# Reading the interface of a minibinder against an Mtc1 family protein

The target is an Mtc1 family protein, or possibly one domain of it. Its binding site combines one face of a helix, neighbouring strands and a loop near the end of the chain.

Target sequence: MAWTWRFEKSDGTEVPPAVEPEEFTTQGDAESWIGEVWKELLEGGVEQVHLFEDTTKIYGPMSLKADQG

Starting binder, 81 residues: SRREAERLARARPRAMRRIARERRVSPRVAEQFAQTDRRVERMARLGLLEDQAVRNFARAQARAVGVSDREADRLLDEYAQ

Structure prediction before any mutation:
């Protein structure tokens, strides 16, 4: 079971992240990671993300914009 | 602000449980909501998230079960009082 993020521009176009993406074994680890790196992702051109468990989308799009800290 | 992010993060459990009940989500989805609530609260306390980020987490999860951004915001604001 792999938890992953999909990285997009606001229009849904997939973009490569500036931070090395990872596979996580738990939802909490995936969410902790995004909280730690979201600013670097935003600076690298990622504007929204989706969370997946294997191939099932759990939620998204989740915007990184609008002063998300 | 950090204070606003923490306030919204503390409101998430009630708001997300209400969404889960009203949408009759599976126990697995309800547990996913609860896991996110705990992570968002921790991250807000650590200064990693601002208020808009807490809202964006809630909106994204609400949308996954058919609840609009407006309704998610309304519930967060209601329980953050």

Every structure and binding effect here, however plausible, is computed rather than measured. Each candidate is built on the best design so far and compared with it. Residues belong to the binder unless marked as the target's.

## M43H+Q61L

M43, in helix 2, rests against target E31 and S32; Q61, in helix 3, meets target Y59. How would you describe the impact of M43H+Q61L on binding?

Prediction: Negative, most likely. No reliable bound arrangement emerges, and the two mutations cannot be judged separately. We keep the starting design.

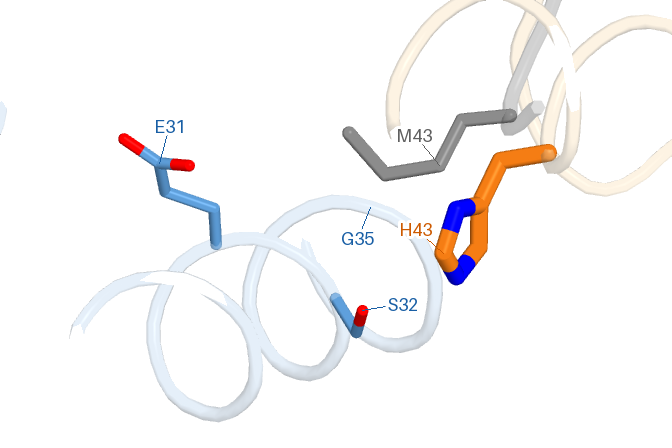
M43H beside target E31, S32 and G35, with the old side chain gray, the new one orange and target residues blue. Each close-up shows one of several predicted models, with close polar atoms joined by dashes; the discussion ignores those that don't recur across predictions.

## E50D+D51P

Neither loop residue E50 nor D51, at the start of helix 3, touches the target steadily. How does E50D+D51P alter recognition?

Prediction: Recognition improves greatly, and both mutations carry forward. D50 lies against target W38, while Q35 and N56 gain packing on target Q27 and S63, respectively. Aspartate followed by proline often starts a helix well, so the pair may steady this junction.

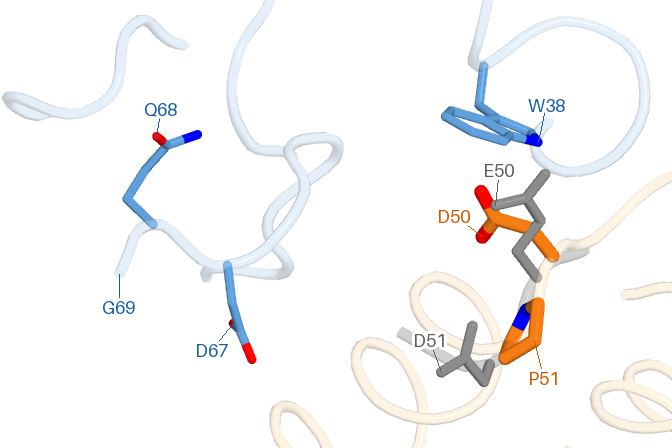
E50D+D51P with target W38, D67, Q68 and G69.

## M43R+Q61H

M43 still contacts target E31 and S32, and Q61 target Y59. Can you summarise the binding consequence of M43R+Q61H?

Prediction: Sharply reduced binding, so we drop the pair. The binder's placement is too uncertain for contacts to explain why.

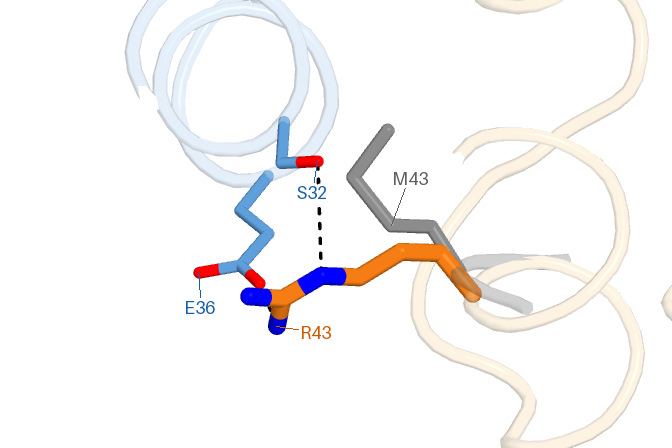
M43R near target S32 and E36, with the old binder overlaid on the new pose.

## Q35L+F57L

Q35, in helix 2, touches target Q27; F57, in helix 3, nestles among target I34, Y59 and M62. In your view, is Q35L+F57L a gain or a loss?

Prediction: Seemingly a large loss, without a convincing docked position. Leucine may fill that hydrophobic patch less well than a ring does, though losing the polar Q35 could also matter.

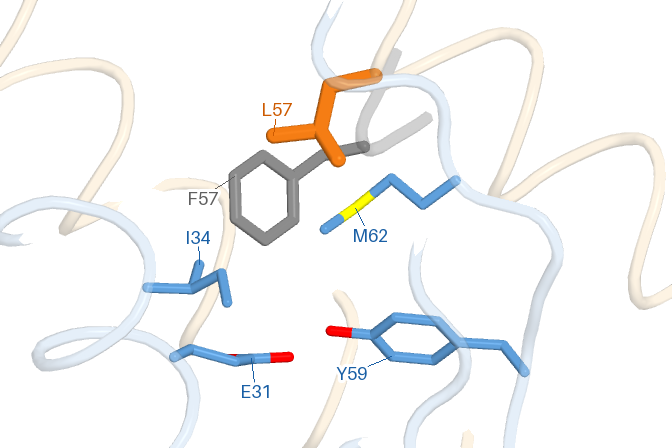
F57L among target E31, I34, Y59 and M62.

## R39T

R39, in helix 2, hydrogen-bonds to the backbone of target G28 and leans on target G28 and E31. Up, down or flat: binding after R39T?

Prediction: Up, and R39T is kept. T39 sits against target E31 and S32, Q35 reaches target G28, and R42 gains a hydrogen bond to target S32. A compact side chain probably lets the two helices fit together better.

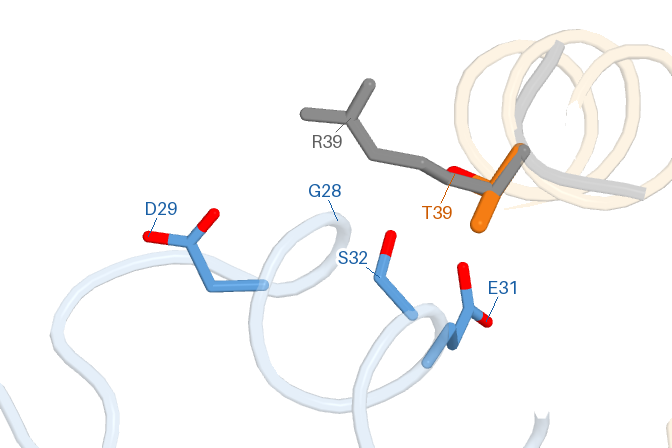
R39T facing target G28, D29, E31 and S32.

## T39Q+L48I

T39 contacts target E31 and S32. Loop residue L48 touches target G35 and makes a backbone hydrogen bond to target W38. Plainly, does T39Q+L48I help or harm binding?

Prediction: It harms, badly. Q39 meets target G28 and E31 and hydrogen-bonds to target S32; I48 touches target G35 and E36 but loses the backbone bond. Glutamine may be too long, or isoleucine's branching near the backbone may distort the loop.

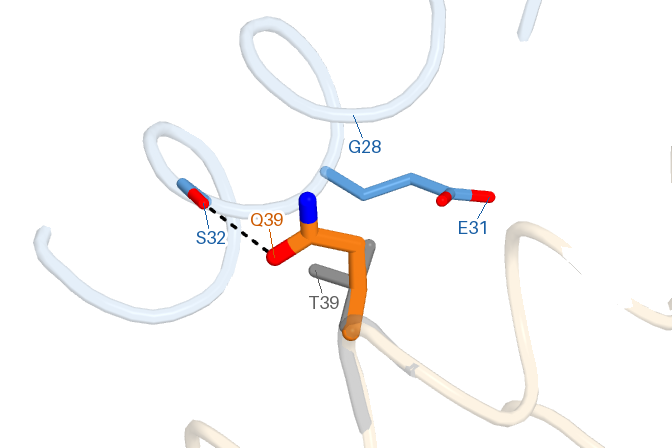
T39Q beside target G28, E31 and S32.

## T39Y+F57M

We return to T39, against target E31 and S32, and F57, now against target I34 and M62. What impact would you expect from T39Y+F57M?

Prediction: Strongly negative, most likely. No trustworthy complex forms in the model. Tyrosine could crowd the target helix, and flexible methionine could be a poor substitute for a flat ring.

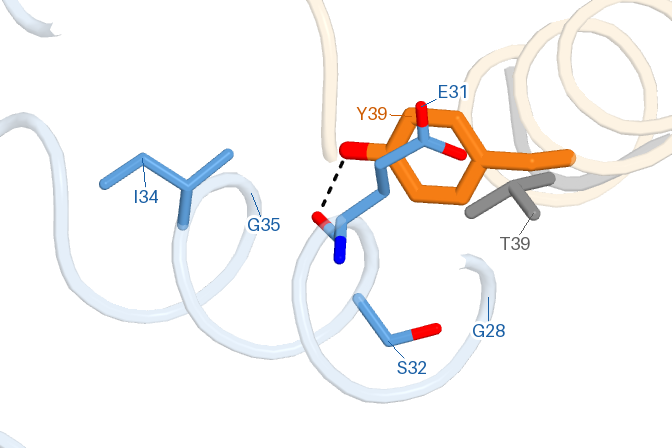
T39Y with target G28, E31, S32, I34 and G35.

## R28Y+F57Y

R28, in helix 2, forms a salt bridge with target E53, while F57 touches target I34 and M62. What does R28Y+F57Y do to recognition?

Prediction: Recognition worsens greatly, and the binding geometry is unresolved. Y28 lacks the charge for a salt bridge, which may be explanation enough; we cannot isolate the effect of Y57.

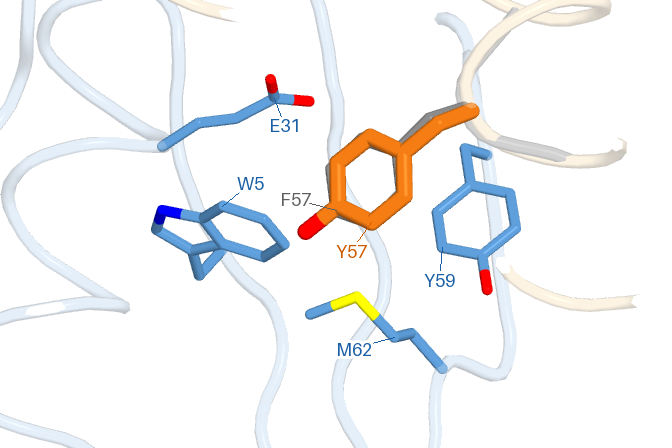
F57Y near target W5, E31, Y59 and M62, with the old binder overlaid on the new pose.

## Q61R

Q61 lies against target Y59. How would you sum up binding after Q61R?

Prediction: Reduced binding. R61 still touches target Y59, and Q52 gains a hydrogen bond to the backbone of target D67, so the contacts do not explain the decline. Glutamine stays.

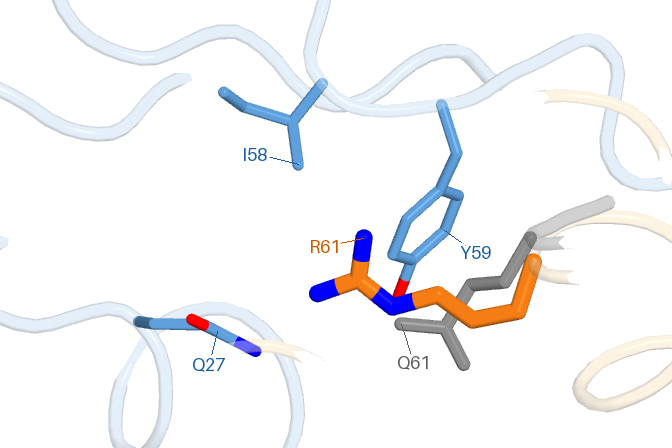
Q61R with target Q27, I58 and Y59.

## Q35N

Q35 rests on target Q27 and G28. Would you call Q35N, which shortens it by one carbon, a gain or a loss?

Prediction: Seemingly neither; a wash. N35 keeps its packing on target Q27 and adds a hydrogen bond there, but leaves target G28. These changes may cancel, and we retain Q35.

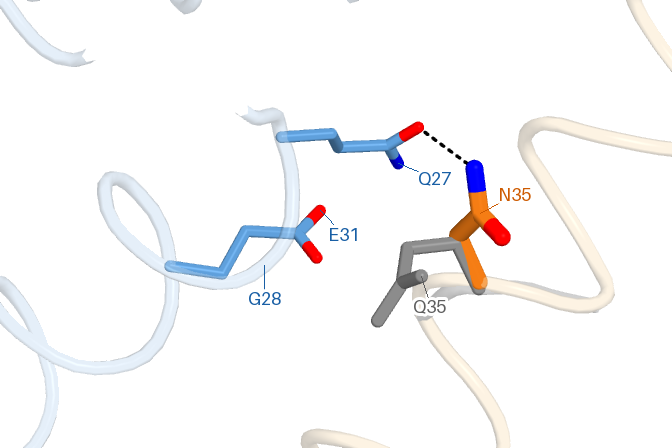
Q35N beside target Q27, G28 and E31.

## R28L

R28 pairs its positive charge with target E53. Does binding go up, go down or stay flat with R28L?

Prediction: Far down. L28 has no lasting target contact and Q52 leaves target A66, although T39 gains a hydrogen bond to target E31. With the R28Y candidate, this suggests that the salt bridge is an anchor.

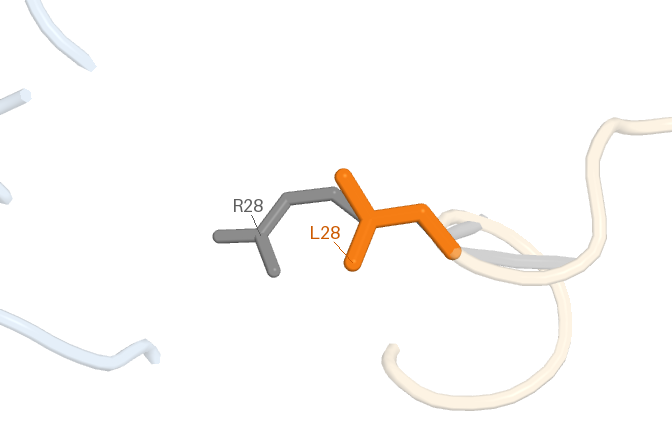
R28L with the old binder overlaid on the new pose and no target residue near enough to draw.

## L48R

L48 touches target G35 and has a backbone hydrogen bond to target W38. Does L48R help or harm?

Prediction: Neither, really, so L48 stays. R48 preserves the backbone bond but leaves target G35, which M43 now contacts. Since the I48 candidate loses that bond, backbone geometry may matter more here than hydrophobicity.

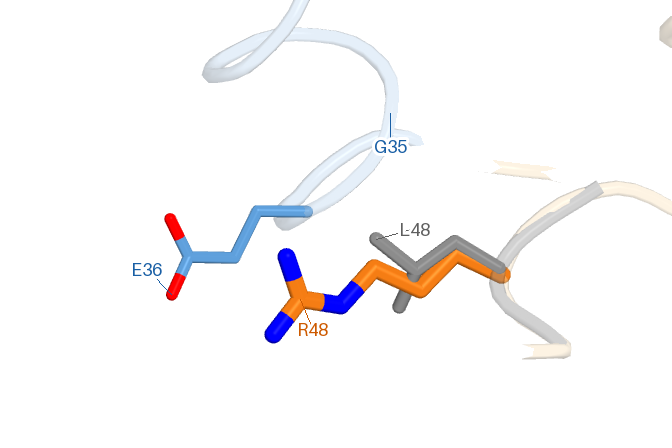
L48R near target G35 and E36.

## A53I+F57W

In helix 3, A53 makes no steady target contact, while F57 meets target I34 and M62. How would you describe the effect of A53I+F57W?

Prediction: Positive, most likely, and both carry forward. I53 reaches target W38 and L64. W57 spreads across target E31, I34, Y59 and M62, hydrogen-bonding to that tyrosine. Elsewhere, M43 trades target E31 for G35, Q32 leaves target I58, and L48 leaves target G35. The larger side chains probably cover the hydrophobic surface more fully, though neither earns the credit alone.

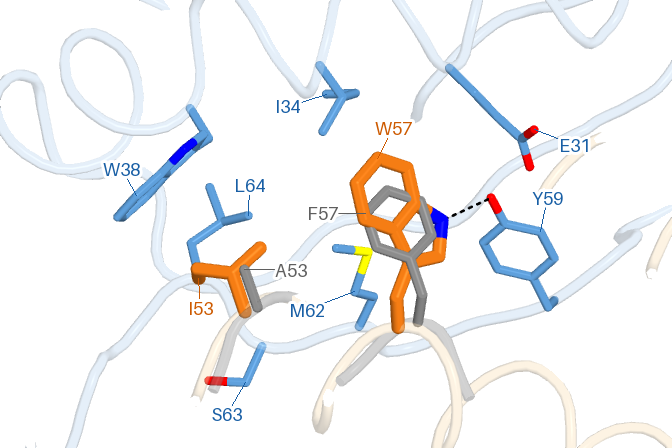
A53I+F57W among target E31, I34, W38, Y59, M62 and L64.

## L49Y

Loop residue L49 only grazes target G35 and W38. How does L49Y change recognition?

Prediction: Recognition worsens markedly. Y49 presses on target G35 and hydrogen-bonds to the backbone of target E31. Those added contacts do not account for the loss; perhaps accommodating the ring strains the fit.

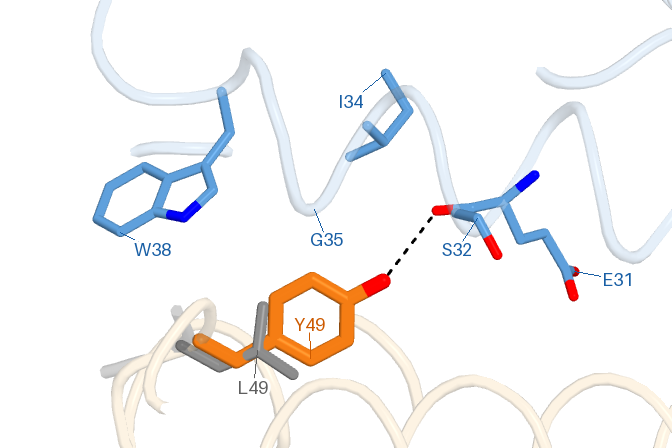
L49Y with target E31, S32, I34, G35 and W38.

## L49V+A60E

L49 brushes target G35 and W38, and A60, in helix 3, sits on target M62. What is the binding consequence of L49V+A60E?

Prediction: Greatly reduced binding. V49 keeps the same faint contacts. E60 extends along target Y59 through M62, hydrogen-bonding to the backbone of target G60. Q52 gains packing and a hydrogen bond with target D67, but A64 leaves target Y59. Confining a charged glutamate may be costly, though valine could contribute.

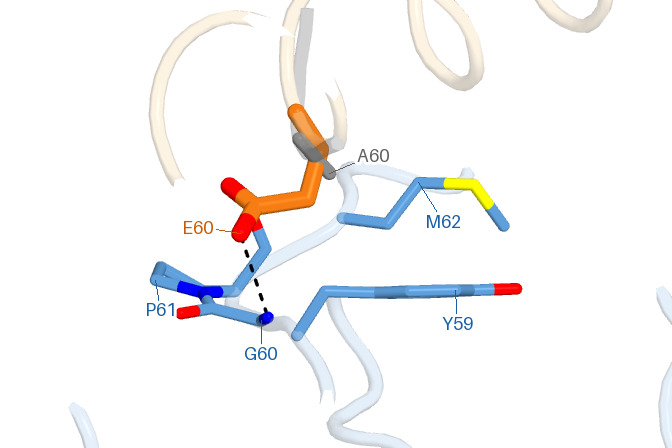
A60E beside target Y59, G60, P61 and M62.

## M43H

M43 now lies across target S32, G35 and E36. Is M43H alone a gain or a loss, in your view?

Prediction: Seemingly a wash, and M43 stays. H43 touches target S32 and G35 but not E36, while Q52 reaches target D67. This points toward Q61L as the trouble in M43H+Q61L, although the surrounding design differs.

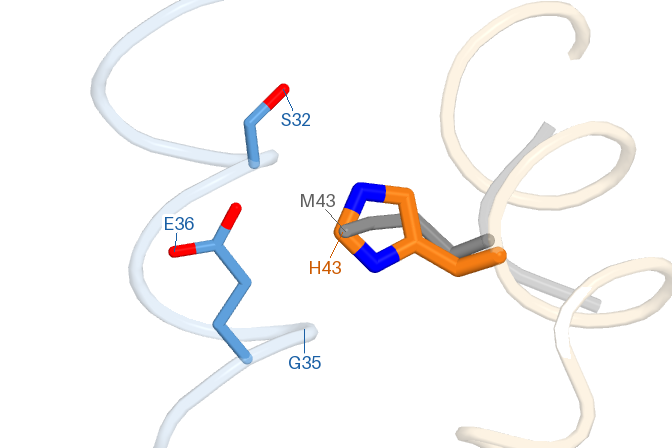
M43H facing target S32, G35 and E36.

## A60R

A60 places its methyl group against target M62. Up, down or flat after A60R?

Prediction: Steeply down. R60 finds no stable partner, N56 and R63 lose their hydrogen bonds to the backbone of target K65 and P61, respectively, and A64 leaves target Y59. As with glutamate, a long side chain probably disturbs the close seating of helix 3.

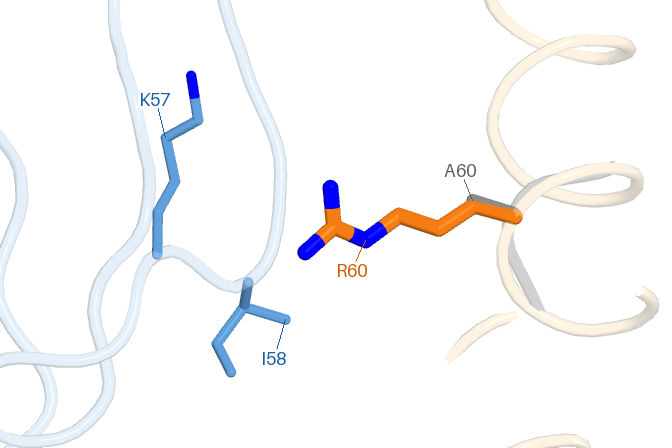
A60R near target K57 and I58, with the old binder overlaid on the new pose.

## R42P

R42, in helix 2, hydrogen-bonds to target S32. Put simply, does R42P help or harm?

Prediction: Neither, really, and R42 stays. P42 makes no steady target contact, so the bond appears dispensable. Proline usually disrupts helices, and the contacts do not explain why it is tolerated here.

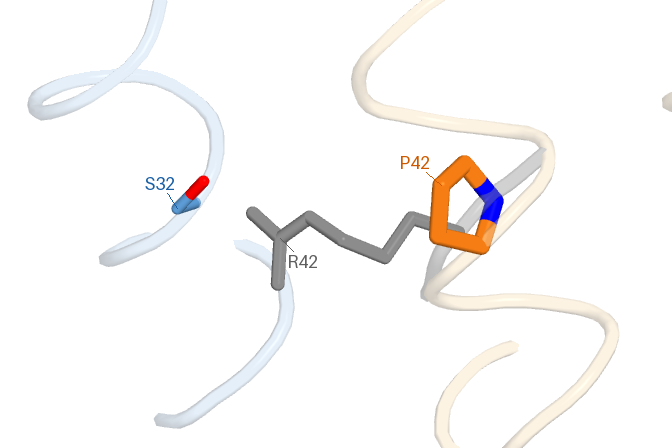
R42P beside target S32.

## The best design overall

The best design carries R39T+E50D+D51P+A53I+F57W. It is predicted to bind far better than the start, with a confidently modelled interface.

Final sequence: SRREAERLARARPRAMRRIARERRVSPRVAEQFAQTDRTVERMARLGLLDPQIVRNWARAQARAVGVSDREADRLLDEYAQ

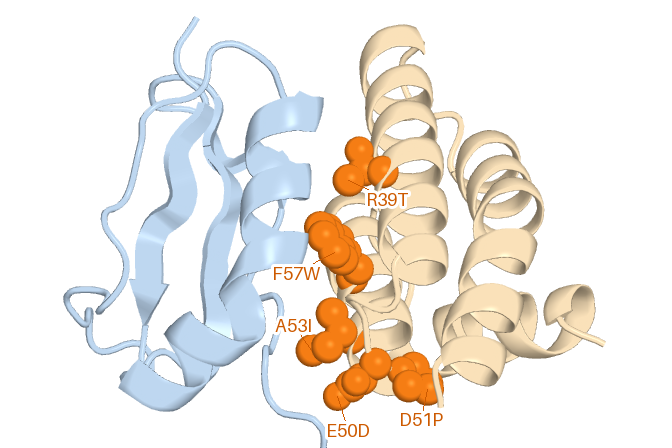
The whole final complex, with the target pale blue, the binder pale orange and side chains that differ from the start as orange spheres.

## What does this target want from a binder?

Along helix 2, the predictions favor a positive R28 opposite target E53 and a compact T39 against target E31 and S32. Polar Q32, Q35 and T36 gather around target Q27. Positions 42 and 43 each tolerate the single mutation tried.

In the loop, they favor preserving the backbone bond from position 48 to target W38, keeping L49, and leading into helix 3 with D50 and P51.

Along helix 3, they favor hydrophobic I53 and aromatic W57 together, covering target I34, W38, Y59, M62 and L64. Small A60 and neutral Q61 are preferred over the replacements tried, while N56 and R63 hydrogen-bond to the target loop's backbone.

The predictions argue against removing the charge at 28, placing tyrosine at 49, or putting long side chains at 60 and probably 39. Extra hydrogen bonds alone are a poor guide, since several candidates gain them and are still predicted to bind less well.